Substitutions in a minibinder against an Amycolatopsis septum formation-related domain-containing protein

Target, a septum formation-related domain-containing protein (possibly one domain of it): MASRTPARRTLTTGLLAAALVLSGCATEVGGRAVAGSTGGTQPAPSKAPAPSKGPVAEPGQCVLGTSPAPVDCAKPHHVEVTKAGTFGPELPAARPEADVIFKAALPECRAEAAKYLGSTDFDASTLAAWMLWAPADEWAAGNRWYRCGVAQLATDGKAVERTGSVKGALTGEKFFEFQVCSAVKPLEAAVKRIACTEPHHAEGLRVVTMGKPTDPLPSPEEFNAAARPVCGETLTKYLGTATREDVVATWRWPSQTEWEQGFTNLTCFAQTDVAVTGTLRNIGTAPLPGG

Starting binder: MHPLARRLAELFEEYVDADDDERDELERQMLEVAEEMAERGMKEELDKLLDAAEIVAQAIMGPRDLIRFFKPLRRLNKFAR

Here is the predicted structure of the unmutated complex.
Amino acid sequence: MASRTPARRTLTTGLLAAALVLSGCATEVGGRAVAGSTGGTQPAPSKAPAPSKGPVAEPGQCVLGTSPAPVDCAKPHHVEVTKAGTFGPELPAARPEADVIFKAALPECRAEAAKYLGSTDFDASTLAAWMLWAPADEWAAGNRWYRCGVAQLATDGKAVERTGSVKGALTGEKFFEFQVCSAVKPLEAAVKRIACTEPHHAEGLRVVTMGKPTDPLPSPEEFNAAARPVCGETLTKYLGTATREDVVATWRWPSQTEWEQGFTNLTCFAQTDVAVTGTLRNIGTAPLPGG
Amino acid sequence: MHPLARRLAELFEEYVDADDDERDELERQMLEVAEEMAERGMKEELDKLLDAAEIVAQAIMGPRDLIRFFKPLRRLNKFAR
Repeated sequence: MASRTPARRTLTTGLLAAALVLSGCATEVGGRAVAGSTGGTQPAPSKAPAPSKGPVAEPGQCVLGTSPAPVDCAKPHHVEVTKAGTFGPELPAARPEADVIFKAALPECRAEAAKYLGSTDFDASTLAAWMLWAPADEWAAGNRWYRCGVAQLATDGKAVERTGSVKGALTGEKFFEFQVCSAVKPLEAAVKRIACTEPHHAEGLRVVTMGKPTDPLPSPEEFNAAARPVCGETLTKYLGTATREDVVATWRWPSQTEWEQGFTNLTCFAQTDVAVTGTLRNIGTAPLPGG
Repeated sequence: MHPLARRLAELFEEYVDADDDERDELERQMLEVAEEMAERGMKEELDKLLDAAEIVAQAIMGPRDLIRFFKPLRRLNKFAR
């Protein structure tokens, strides 16, 4: 069932246009100009420029669209909130760029995501750690809130609109219900997310933790040495055989920028030269699942 | 609003709704416009546009994608003349 709506287009267009106008005239944060852009589901008062005075979703609640206002996770939402926090004076007085925010808090939010989802392997899945934080006017007023969260990524990398929670969704064998699949070979290029029922060249297996964000980024040689035995053994268990040559283990590691923000894992994949249309899990020596 | 800033905003709006096949080309086009804005010394206007775009993007992009998208554009402006 498709969960995408055309309201996304209206929302983003109105928000960006309002922000550009505001840039010329003592700007309010663009997120506050969401009024009239979310498909007509705006129960809050008509004060358009900011949700800054309303409640911000707390751990166990959800958010829909660009508003941080809480919604019930049983209802449509994009992000499930896992942790609440506040930035202190160690960050700049002016609202900083996202990379500053992420260096400060995303490692914590990724740790919370692992606890919430039930696995440290979520980089091999379609589920991702997320953050929301205070818009510029609240930041300027000293209200520098942030929220850690989780969301499911669609094939285009956008947050999926869901009903129901993903809490515990990666625990044990449930991981494979959210396993990432790639339309391209990870050996050749960055993962291109695709439904595992569509023709794909790779399936995410697990991650291998390589250190902390404050550690130096490992060399390619160090990544390869760590990955080769672990990803190989993981693939053998995944397939149920050690003897086939048409599925190989491969892996990818983070950039320096990603490392600093808490992406301190490499990810193992099962990769095929020909596209498959079904799971490689427990396939043994059977023919590759074809279209 | 300056035509380059309008162009960049329009490209971002297209990017938000684009599928994976369209995004690489739109990213290339946005980088080209931002490079020209930086070369013309439009630092403040570029920063304000990127700030507004980031608010929209944080609602729809995960942190990895958000940084991949914005960091190159921000770095151009850091070295603008």

All structures were computed, and every binding outcome was judged from those models rather than measured.

The first design, F12H+D17E+Q58K, came out far behind the starting binder in the prediction. Originally, binder F12 had rested against target L16, D17 had been peripheral, and Q58 had hydrogen-bonded to target R95 and W130. The variant could not be placed reliably. Lost hydrophobic contact or a lysine near target R95 may have contributed.

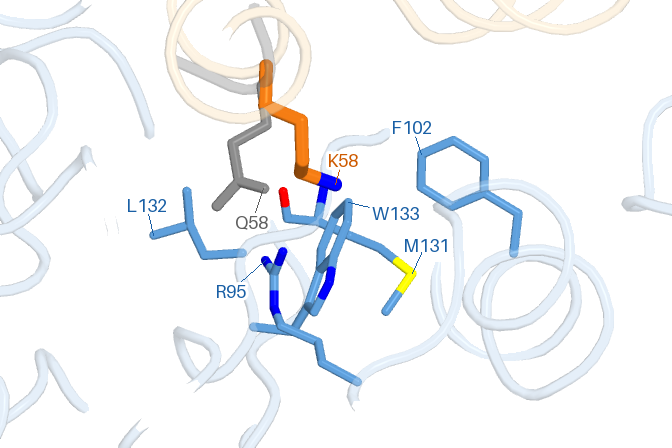
Q58K overlaid on the earlier pose near target R95 and W133, with the old side chain gray, the new one orange and target residues blue. Throughout, dashed lines are the polar contacts of just the one model drawn; the description keeps to bonds found in a majority of the models.

With M61R+P63L, predicted affinity fell sharply, and the binding position was uncertain. Binder M61 had only grazed the target, whereas P63 had nestled against target F102, L106, A129 and W130. Leucine may have fitted this site less well than the compact proline, although neither substitution was tested alone.

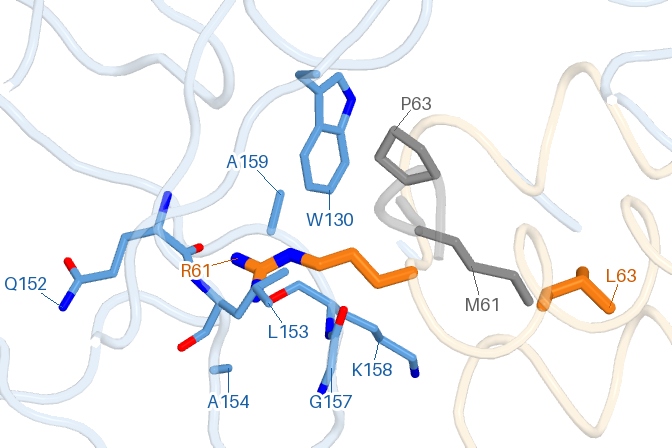
P63L and M61R overlaid on the earlier pose near target W130, L153 and G157.

M61E+F79H+R81K had a strongly negative predicted effect, again without a dependable complex. Binder M61 had lain near target W130 and G157, while F79 and R81 had made no lasting contact. These sparse contacts did not explain the result, though both charged replacements for M61 had now appeared in unfavorable designs.

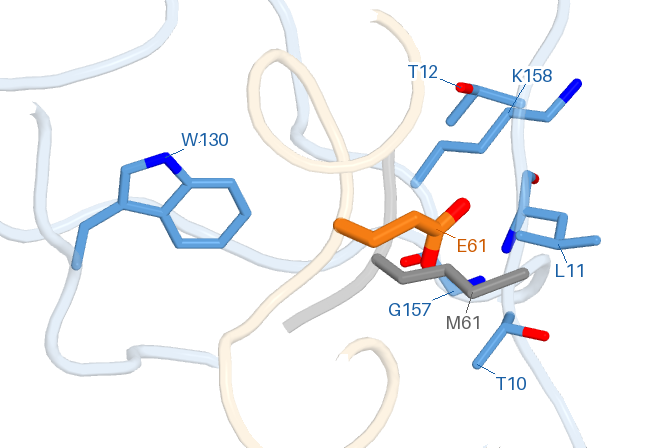
M61E with target W130, G157 and K158.

Predicted binding was greatly improved by L66A+N77R, which became the current lead. Binder A66 still touched target F102, and R77 formed a salt bridge with target E97, where asparagine had made no stable contact. The binder also shifted, pairing its D17 with target K158 and its E54 with target W133. The new charge pairing plausibly helped, but could not be separated from the change at position 66.

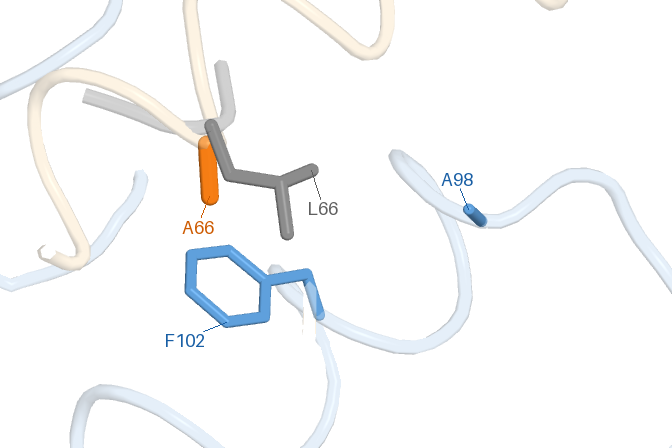
L66A with target A98 and F102.

Adding E13L+A59V to the current lead greatly reduced predicted binding. Binder position 13 exchanged contact with target T12 for L16, while V59 touched target G65 as well as T66. Binder R77 lost some contact with target E97. The branched valine may have crowded its site, but the contacts offered no clear cause.

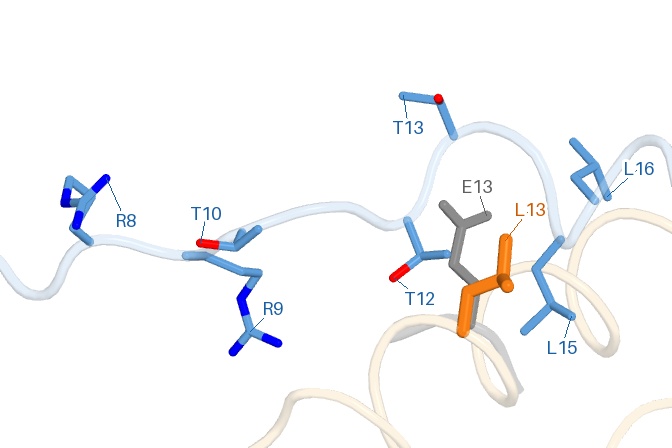
E13L with target T12, T13 and L16.

A5S+E44A+A53F came out ahead in the prediction and was carried forward as the current lead. Binder positions 5 and 44 stayed clear of the target. In the third helix, F53 lay against target L16, which alanine had scarcely reached, and neighboring A52 and I55 gained contact with target A19. Better coverage of this hydrophobic target helix was a likely, though unisolated, explanation.

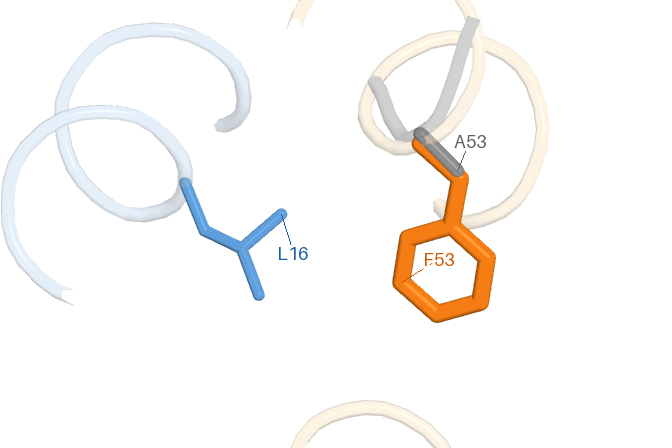
A53F with target L16.

For I67S+R74H, the predicted effect was strongly negative. Binder I67 had fitted among target F102, T257, Q261 and F263, none of which the small, polar serine engaged consistently. Binder H74 hydrogen-bonded to target E97 but lacked the arginine's salt bridge to target D99. Either loss could have mattered, as could the separation of binder E54 from target W133.

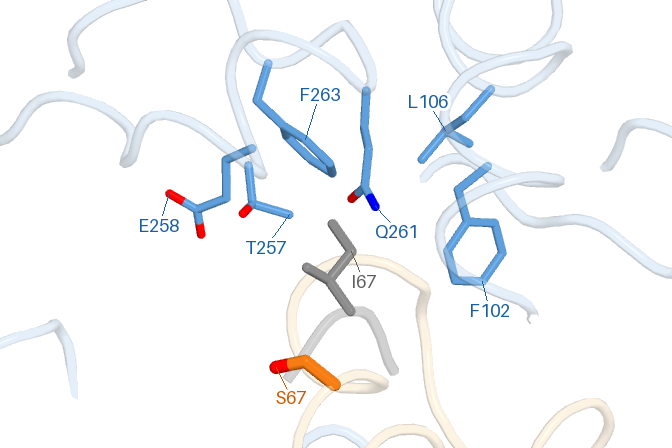
I67S with target F102, T257, Q261 and F263.

Predicted affinity fell with I55N+I60E. Binder I55 had contacted target A19 and T66, while I60 had met target L15 and K158 and shared a backbone hydrogen bond with A159. The binder moved, and both polar replacements only brushed the target, suggesting that one or both sites preferred a hydrophobic side chain.

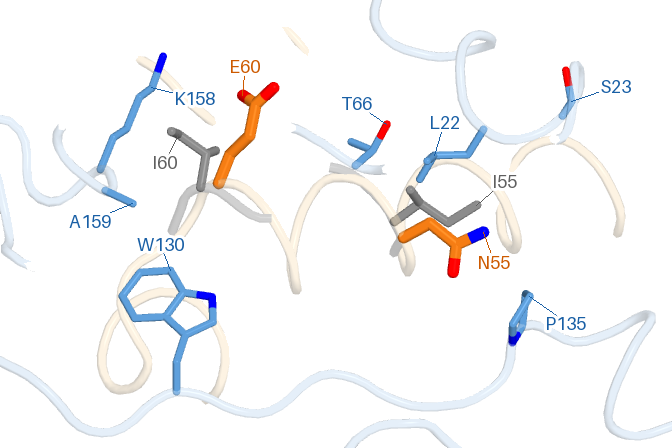
I60E and I55N with target T66, W130, K158 and A159.

L49I+Q58E finished far behind the current lead in the prediction. Binder position 49 remained marginal. Binder Q58 had hydrogen-bonded through its backbone to target W130 and through its side chain to the backbone of target W133. In a shifted complex, E58 touched target A98 and W133 but made neither bond. Glutamate lacks glutamine's amide hydrogen-bond donor, which may have been important beside this strand.

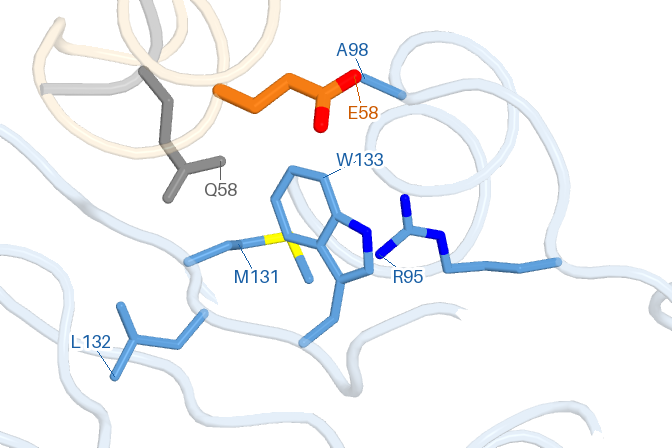
Q58E with target R95, A98 and W133.

The design Q58L+I60D+R74K showed greatly reduced predicted binding, and the binder again moved. Binder L58 likewise lacked the glutamine's hydrogen bonds. Binder D60 gained a salt bridge with target K158 but gave up target L15 and the backbone bond to A159. Because binder K74 preserved the arginine's contacts with target E97 and D99, the other two substitutions were the likelier causes.

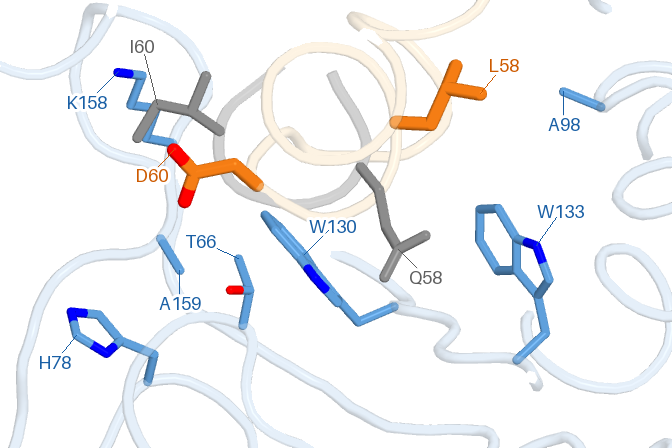
I60D and Q58L with target W130, W133, K158 and A159.

D19P+R64Y left predicted binding essentially unchanged, and the current lead was retained. Binder position 19 lost only a faint contact with target K192. Binder Y64 lay against target E258 and F263, as arginine had, but without the salt bridges to target D123 and E258. Those charge pairs therefore seemed dispensable when a large side chain covered the site.

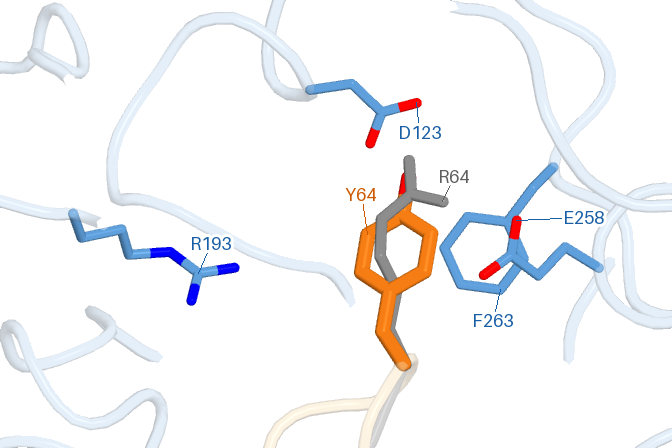
R64Y with target D123, E258 and F263.

A9Q+A66F came out about level in the prediction and was not kept. Binder Q9 reached target L16, and F66 met target F102 and W133, where both alanines had made little contact. However, binder E54 and F70 lost contact with target W133, so the new ring may merely have replaced existing interactions. Position 66 did not appear to require a small residue.

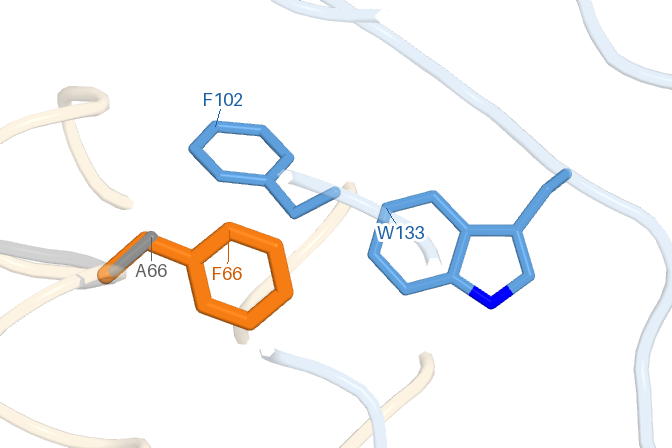
A66F with target F102 and W133.

Predicted affinity rose with E13A+P72L, making this design the current lead. Binder E13 had touched target T12, T13 and L16 and hydrogen-bonded to T13, whereas alanine only skimmed T12. Binder position 72 stayed out of the interface. The contacts did not account for the gain, although replacing a proline may have steadied the binder's fourth helix.

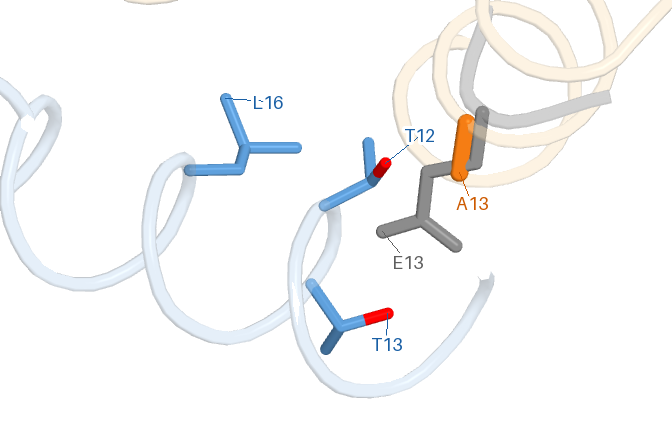
E13A with target T12, T13 and L16.

E14D+F70V produced a large drop in predicted affinity and no trustworthy placement of the binder. Binder E14 had only just reached target R9, but F70 had spanned target A98, D99, F102 and W133. The much smaller valine probably could not cover this partly aromatic surface, although the aspartate may also have contributed.

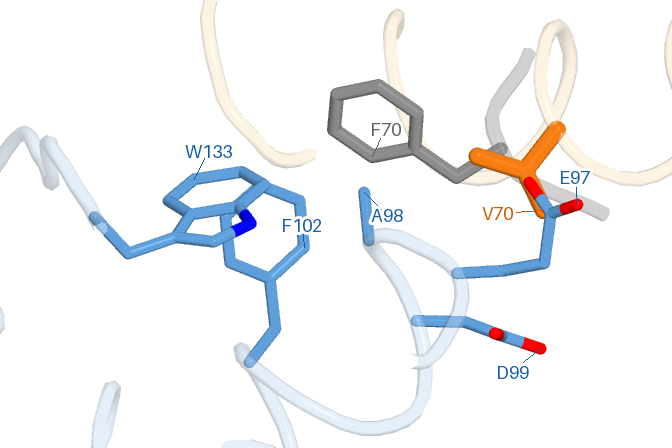
F70V with target A98, D99, F102 and W133.

The best design overall carried A5S+E13A+E44A+A53F+L66A+P72L+N77R. It came out far ahead of the starting binder in the prediction, with a confidently modelled interface.

Final binder: MHPLSRRLAELFAEYVDADDDERDELERQMLEVAEEMAERGMKAELDKLLDAFEIVAQAIMGPRDAIRFFKLLRRLRKFAR

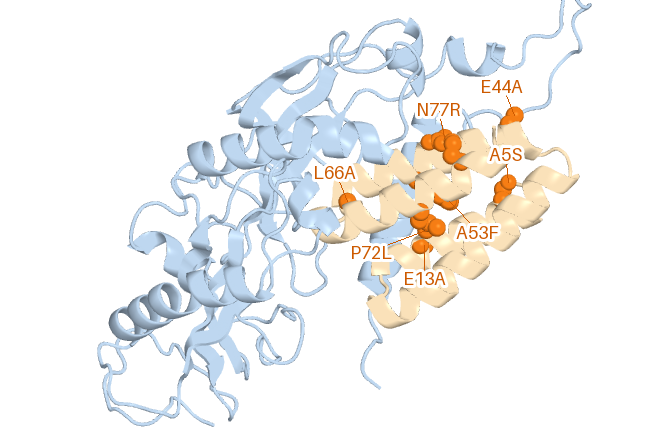
The final complex, with the target pale blue, the binder pale orange and side chains that differ from the start as orange spheres.

Taken together, the predictions favored hydrophobic coverage of two target regions. Binder F12, F53, I55 and I60 covered the helix bearing target L15, L16 and A19, while binder P63, I67 and F70 covered the surface around target F102, W130, W133 and F263. Polar contacts completed the interface, with a glutamine at binder position 58 bonding to the target's W130–W133 strand and positive side chains at 74 and 77 facing target D99 and E97. Binder positions 64 and 66 appeared more tolerant.

The predictions disfavored designs with smaller residues at binder positions 67 or 70, polar or charged residues at 55, 60 or 61, or a replacement for Q58 or P63. Since every design combined substitutions, each of these preferences remained an inference.